# Minibinder edits at the interface with a Desulfuromonas PqqD family protein

The target is a PqqD family protein from Desulfuromonas.

Target sequence: MKKSQCLEVRFARQPSFVGREVAGEFILVPIIRRSEDVDCIYNLNEVGALIWQLLDGQRTAAEIGEQIVSEFEVDPARAEADLLELLQQLESVGAITPV

Starting binder sequence: GKIKKEEFEELFKEFIKRIREALRDFVGDDEEIPYLFRIISSPNKIIFFISIRGGEFRAEIEEIDDPEEAVEDLIEEFKEWLKEDVLEQ

The predicted pose of the binder on its target:
Amino acid sequence: MKKSQCLEVRFARQPSFVGREVAGEFILVPIIRRSEDVDCIYNLNEVGALIWQLLDGQRTAAEIGEQIVSEFEVDPARAEADLLELLQQLESVGAITPV
Amino acid sequence: GKIKKEEFEELFKEFIKRIREALRDFVGDDEEIPYLFRIISSPNKIIFFISIRGGEFRAEIEEIDDPEEAVEDLIEEFKEWLKEDVLEQ
């Protein structure tokens, strides 16, 4: 999917992942584990956690990017590129889906 | 996981803290890069994954005799990766 087309997409968090704050870190935990012998933990930093909370199926990626620029003093083009990379990673592990 | 819970929690906290420090030193500004850090633990090993700006870092720790030494070794590998793969941008 081209970057410009991805910016128009709305993504929603999958209910199979739960976000929580643990010891000052934001953690994503899959609810259903593949094996009781294997644990997977996903950590998001502060900007990543904000992005996660904005992935509510109502905002396009472009709208999320605008909010990131508004709340952080970052270059808009860089913020856009970094956002799209994070969305791709979240989708690849099954944490979000386009709607 | 099969790694003792106490050892895993200490390793996780220290590693995440050191990763943030290494990224901050590397970028050299106040810009926050969003990232997803994956930690996969199994009876025999812990695997760490992170992807930043098209680069991927993967490391395995198969036996944890000394958690502090394991963290130091992993952080050094991560710093070298940042220089080699992220600086090309």
């Amino acid at each position: 999917m081209k970057k410009s087309q991805c910016l128009e997409v709305r993504f929603a968090r999958q209910p199979s992942f739960v976000g929580r704050e643990v010891a000052g870190e934001f953690i994503l935990v899959p609810i259903i584990r593949r094996s009781e012998d294997v644990d997977c933990i996903y950590n998001l930093n502060e900007v990543g956690a904000l992005i996660w909370q904005l992935l509510d199926g109502q905002r396009t990626a472009a709208e999320i990017g605008e909010q990131i620029v508004s709340e952080f003093e970052v270059d808009p083009a860089r913020a856009e590129a970094d956002l799209l990379e994070l969305l791709q990673q979240l989708e690849s592990v099954g944490a979000i889906t386009p709607v | 996981g099969k790694i003792k819970k106490e050892e895993f929690e200490e390793l996780f906290k220290e590693f995440i803290k050191r990763i943030r420090e290494a990224l901050r030193d590397f970028v050299g500004d106040d810009e926050e890069i969003p990232y997803l850090f994956r930690i996969i633990s199994s009876p025999n090993k812990i695997i760490f994954f992170i992807s930043i700006r098209g680069g991927e870092f993967r490391a395995e720790i198969e036996e944890i005799d000394d958690p502090e030494e394991a963290v130091e070794d992993l952080i050094e590998e991560f710093k070298e990766w940042l220089k080699e793969d992220v600086l090309e941008q």

All structures were computed, and each edit's effect came from comparing predicted interfaces, with nothing measured.

## The loop facing the target's helices

The first design, K2N with E32D, underperformed the starting sequence in silico. Neither residue at binder position 2 made a lasting target contact. In the binder's interface loop, E32 had grazed target V47 and V74, while the shorter aspartate grazed V47 and F72. Binder F12 also lost contact with target I27, but these small shifts did not clearly explain the result.

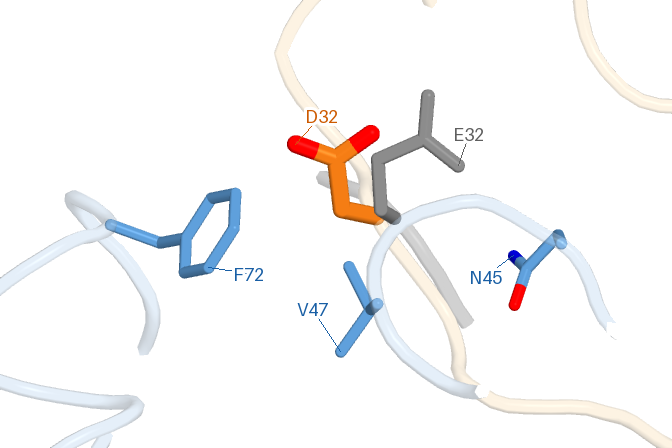
E32D is shown near target N45, V47 and F72, with the old side chain gray, the new one orange and target residues blue. The close-ups each come from a single predicted structure, whose polar contacts are dashed; some don't hold up in repeat predictions, and the text doesn't count them.

P34L, in the same loop, underperformed by a wide margin. The proline had nestled against target V47, I51, D82 and L86, a mostly hydrophobic patch on the helices, and with leucine the binder could not be placed reliably. Proline is compact and restricts the backbone, so leucine may have disturbed both the fit and the loop's shape.

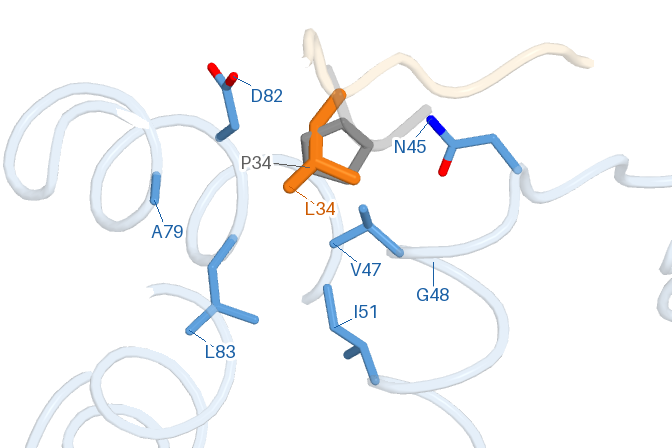
P34L is shown with target V47, I51 and D82.

The loop edits I33V and G54L together also underperformed. Binder I33 had formed a hydrogen bond through its backbone to target N45, and G54 had done likewise with target E85. The variant's placement was uncertain. Leucine may have resisted a turn that glycine allowed, though the two edits could not be separated.

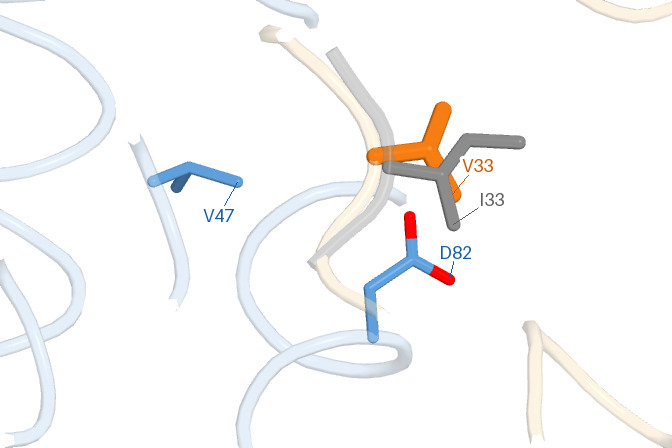
I33V is shown beside target V47 and D82.

Pairing P34H with I39V, in the binder's first strand, gave a design that heavily underperformed. No dependable complex emerged, leaving the fate of the backbone bond between binder position 39 and target I41 unknown. A larger, polar histidine seemed ill suited to the proline's patch, although I39V may have contributed.

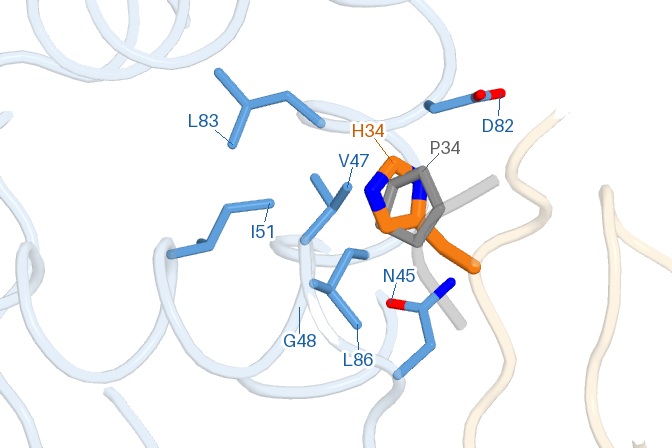
P34H is shown among target V47, I51, D82 and L86.

With L36W and P43N, the binder underperformed severely in silico. L36, in the first strand, had lain against target Y42, L44, Q89 and L90, while P43, just past the strand, had met target D37. The prediction did not settle on a trustworthy arrangement. Tryptophan may have crowded the leucine's site, or losing the proline may have loosened the turn.

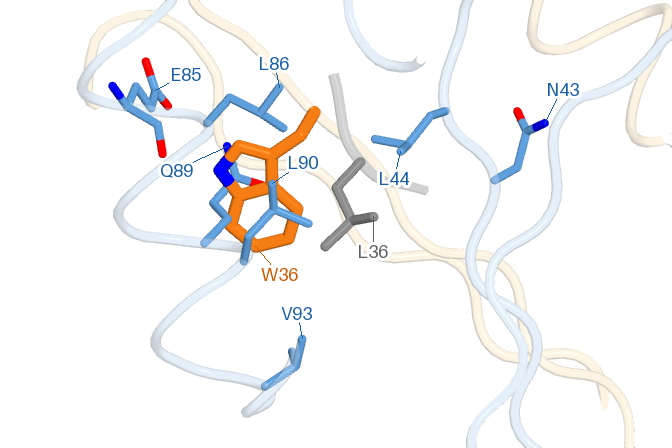
L36W is shown near target L44, Q89 and L90, with the variant laid onto the earlier design's pose.

P34I with the strand edit S41F underperformed as well. Isoleucine kept the proline's neighbors and added target A79, and binder F41 retained the backbone bond to target D39. Among other shifts, binder E31 gained a salt bridge to target R78, while binder Y35 lost its backbone bond to target N45. Extra contact evidently did not ensure a better fit, and the starting binder remained the parent sequence.

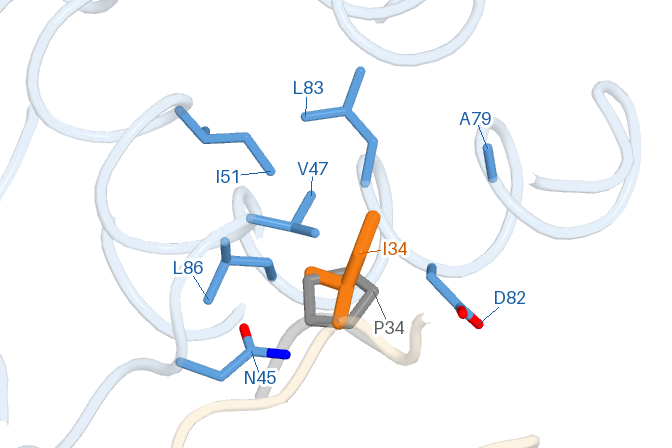
P34I is shown with target V47, I51, A79 and L86.

## The paired strands

F37I, in the binder's first strand, outperformed the parent sequence in silico and was carried forward. Both residues formed the same backbone bond with target N43. The differences lay elsewhere: binder E31 gained hydrogen bonds to the backbone of target E46 and V47, while binder Y35, R38 and R53 lost contacts with target N45, V93 and E85, respectively. Beta-branched isoleucine favors strands and may have helped seat the adjoining loop.

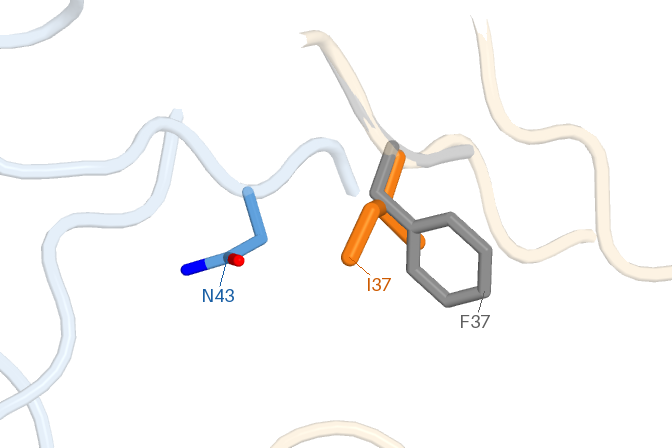
F37I is shown beside target N43.

Adding Y35M and S42Y produced a design that outperformed its parent sequence and replaced it. In the binder's loop, Y35 had simply rested against target N45, whereas M35 also bonded to it backbone to backbone. At the strand's end, S42 had only brushed target D37 and V38, and the larger tyrosine settled against V38. Either gain could have offset the lost contacts of binder F12 with target I41 and binder I16 with target E25.

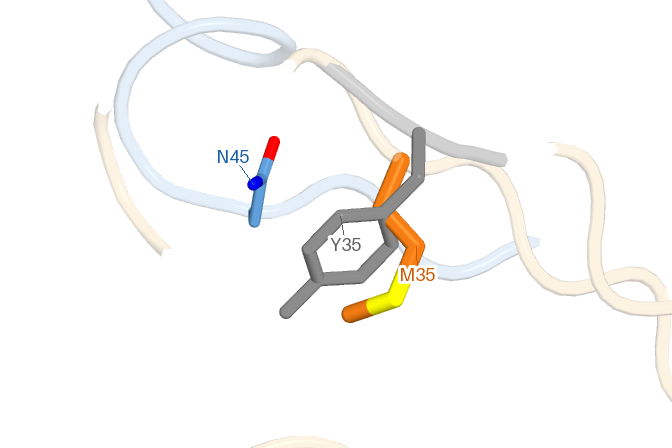
Y35M is shown next to target N45.

The neighboring strand edits R38E and I39A outperformed by a large margin, and both entered the parent sequence. Like the arginine, binder E38 lay against target C40 and Y42, but it added a salt bridge to target R34 and a hydrogen bond to target Y42. Reversing the charge plausibly suited this basic spot. Binder A39 kept the backbone bond to target I41 but gave up side-chain contact with it, while binder F12 regained I41 and lost target I27. Neither edit was tested alone.

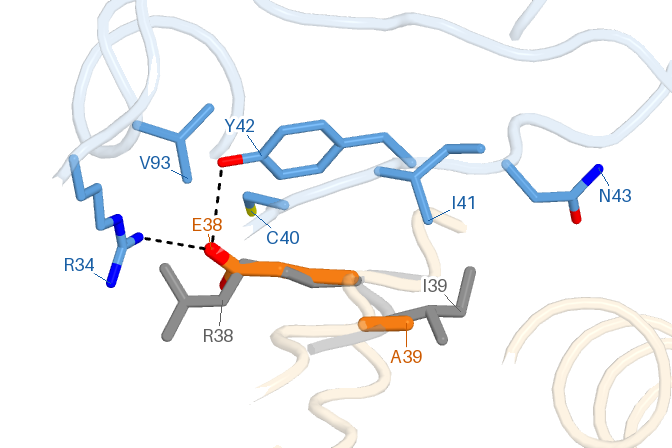
R38E and I39A are shown with target R34, C40, I41 and Y42.

## The ends of the first strand and the adjoining loop

P34L combined with L36V greatly underperformed the parent sequence. Binder L34 lacked the proline's contact with target I51, and the shorter V36 kept target L44 but no longer reached target Y42 or L90. Binder E31 also lost its bonds to target E46 and V47. P34L had already been costly alone, so the valine's share was unclear.

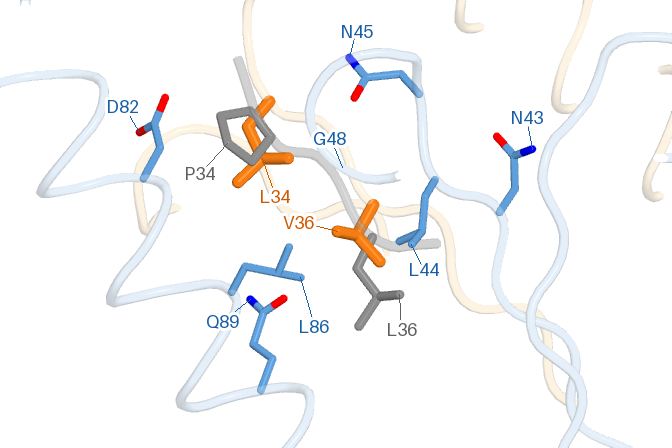
P34L and L36V are shown near target L44, D82 and L86.

S41L performed on a par with the parent sequence in silico and was not kept. Serine and leucine made the same backbone bond to target D39, as phenylalanine had, suggesting that this strand position worked mainly through its main chain. That hinted that P34I had been the costlier partner of S41F.

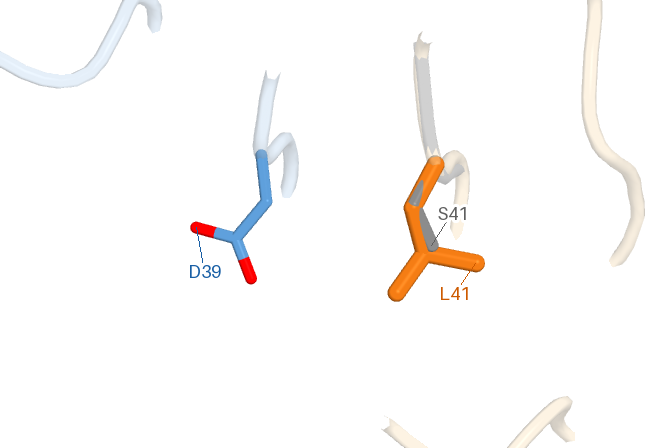
S41L is shown beside target D39.

The design carrying the loop edits E31Q and I33R underperformed. Glutamine removed a like-charge pairing with target E46, but lost the hydrogen bonds to E46 and V47 and only skimmed the target. Binder R33 kept the backbone bond to target N45 and formed a salt bridge with target D82, at the price of approaching positively charged target R78. Binder L36 also lost target L90. The new electrostatics may not have compensated for a shifted loop.

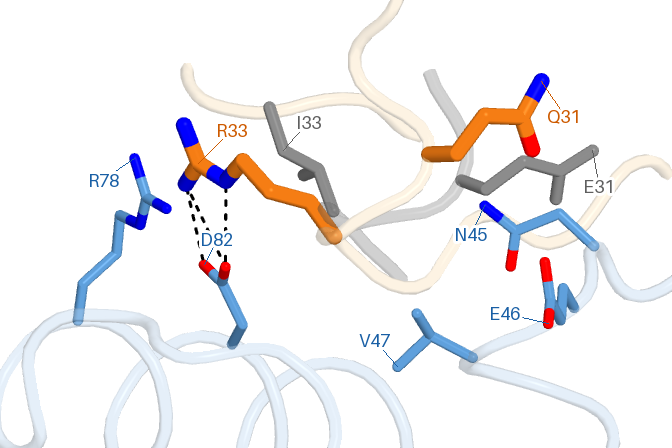
I33R and E31Q are shown with target E46, V47, R78 and D82.

## The first helix and the loop that follows it

Together, I16N and D30E underperformed in silico. In the binder's first helix, I16 had contacted target E25 and N43, and asparagine retained only N43. In the loop, E30 preserved the aspartate's backbone bond to target N45. Asparagine is polar and less favorable in helices, making it the likelier cause, though it was not isolated.

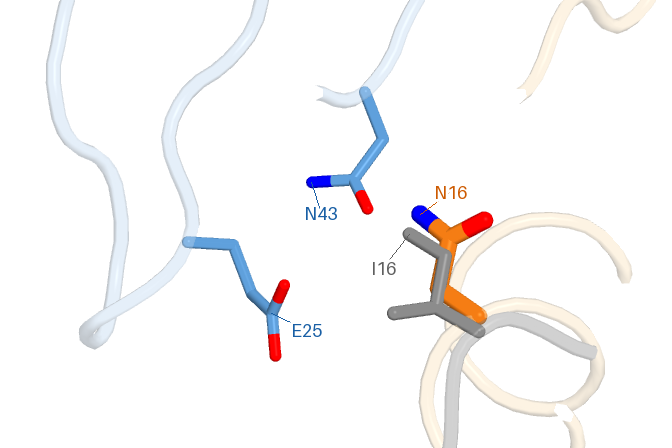
I16N is shown with target E25 and N43.

R20K, a turn further along the helix, left performance essentially unchanged. Lysine kept the salt bridge to target E25 and the contact with target N45, but not the arginine's hydrogen bond to the backbone of target L44. Positive charge appeared sufficient here. The salt bridge from binder E38 to target R34 also disappeared, cautioning against crediting it alone for the earlier gain.

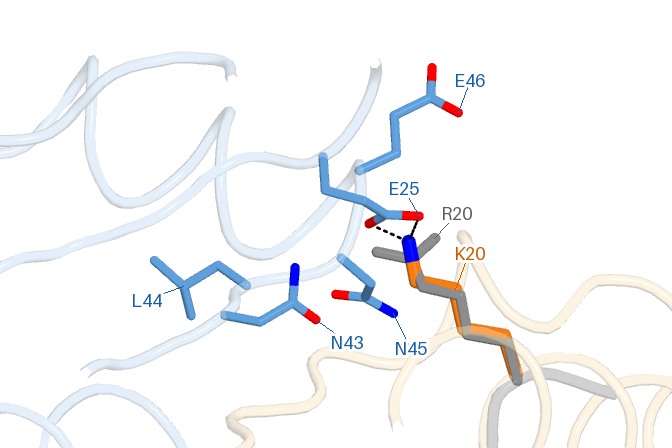
R20K is shown near target E25, L44 and N45.

When R20K was joined by the loop edit E32Y, the design again roughly matched the parent sequence, and neither edit was retained. Binder K20 still paired with target E25. The tyrosine kept the glutamate's contacts with target F72 and V74 and added V47, but binder D30 and E31 lost backbone bonds to target N45 and V47. Added hydrophobic contact may have balanced those losses.

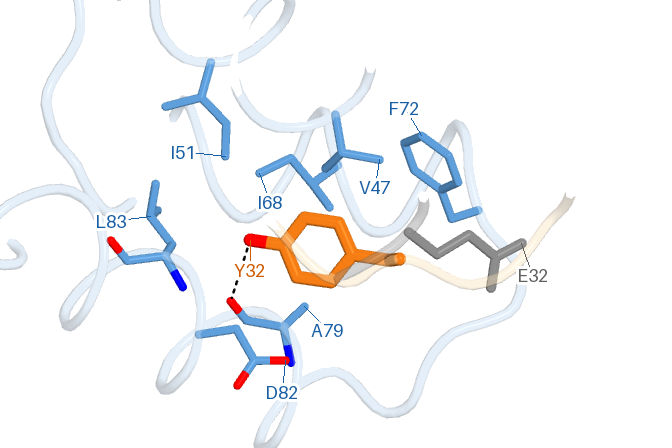
E32Y is shown with target V47, I51 and F72.

P34I with A39G markedly underperformed in silico. Isoleucine covered the proline's patch and reached target L83, yet binder M35 lost its bonds to target N45, and binder E31 its bond to target V47. Binder G39 still paired with target I41, although glycine tends to destabilize strands. As in the earlier P34I design, extra contact at position 34 came with lost backbone bonding next door.

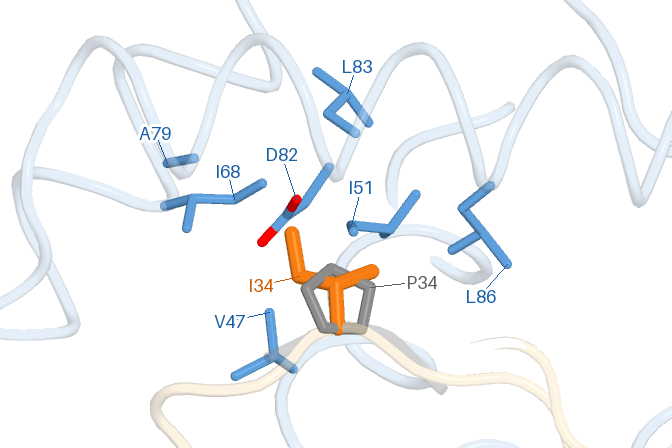
P34I is shown among target V47, I51, L83 and L86.

## What the target asks of a binder

The best design carried Y35M, F37I, R38E, I39A and S42Y. It far outperformed the starting binder in silico, and its interface was predicted with confidence.

Final binder sequence: GKIKKEEFEELFKEFIKRIREALRDFVGDDEEIPMLIEAISYPNKIIFFISIRGGEFRAEIEEIDDPEEAVEDLIEEFKEWLKEDVLEQ

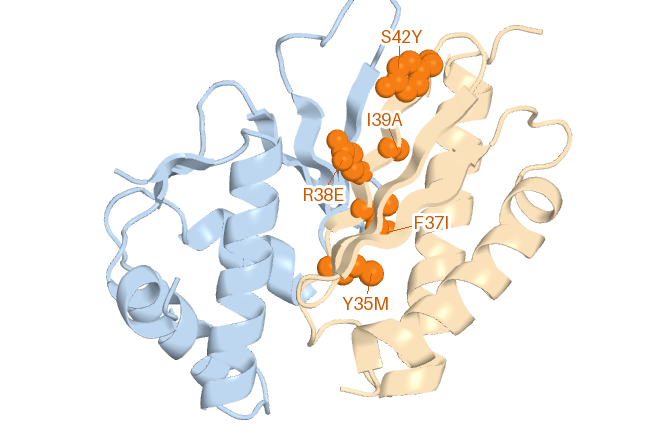
The final complex is shown with the target pale blue, the binder pale orange and side chains that differ from the start as orange spheres.

The predictions favored a binder strand whose positions 37, 39 and 41 paired with the backbone of target N43, I41 and D39, preceded by a loop bonded to target N45. Isoleucine was preferred to phenylalanine at 37, and 41 accepted serine or leucine. Glutamate at 38, facing target R34 and Y42, was favored together with alanine at 39, as was methionine at 35 together with tyrosine at 42.

On the target's helices, the predictions favored binder P34 against V47, I51 and L86, with binder L36 beside it against target Y42, L44 and L90. From the binder's helix, they supported hydrophobic residues at 8, 12 and 16 over the target's strands, and arginine or lysine at 20 opposite target E25.

Replacing P34 was the clearest thing to avoid, since every design that did so underperformed. Resizing L36, making position 16 polar, putting arginine at 33 or placing glycine at 39 also looked unfavorable, though each was tested only alongside another edit.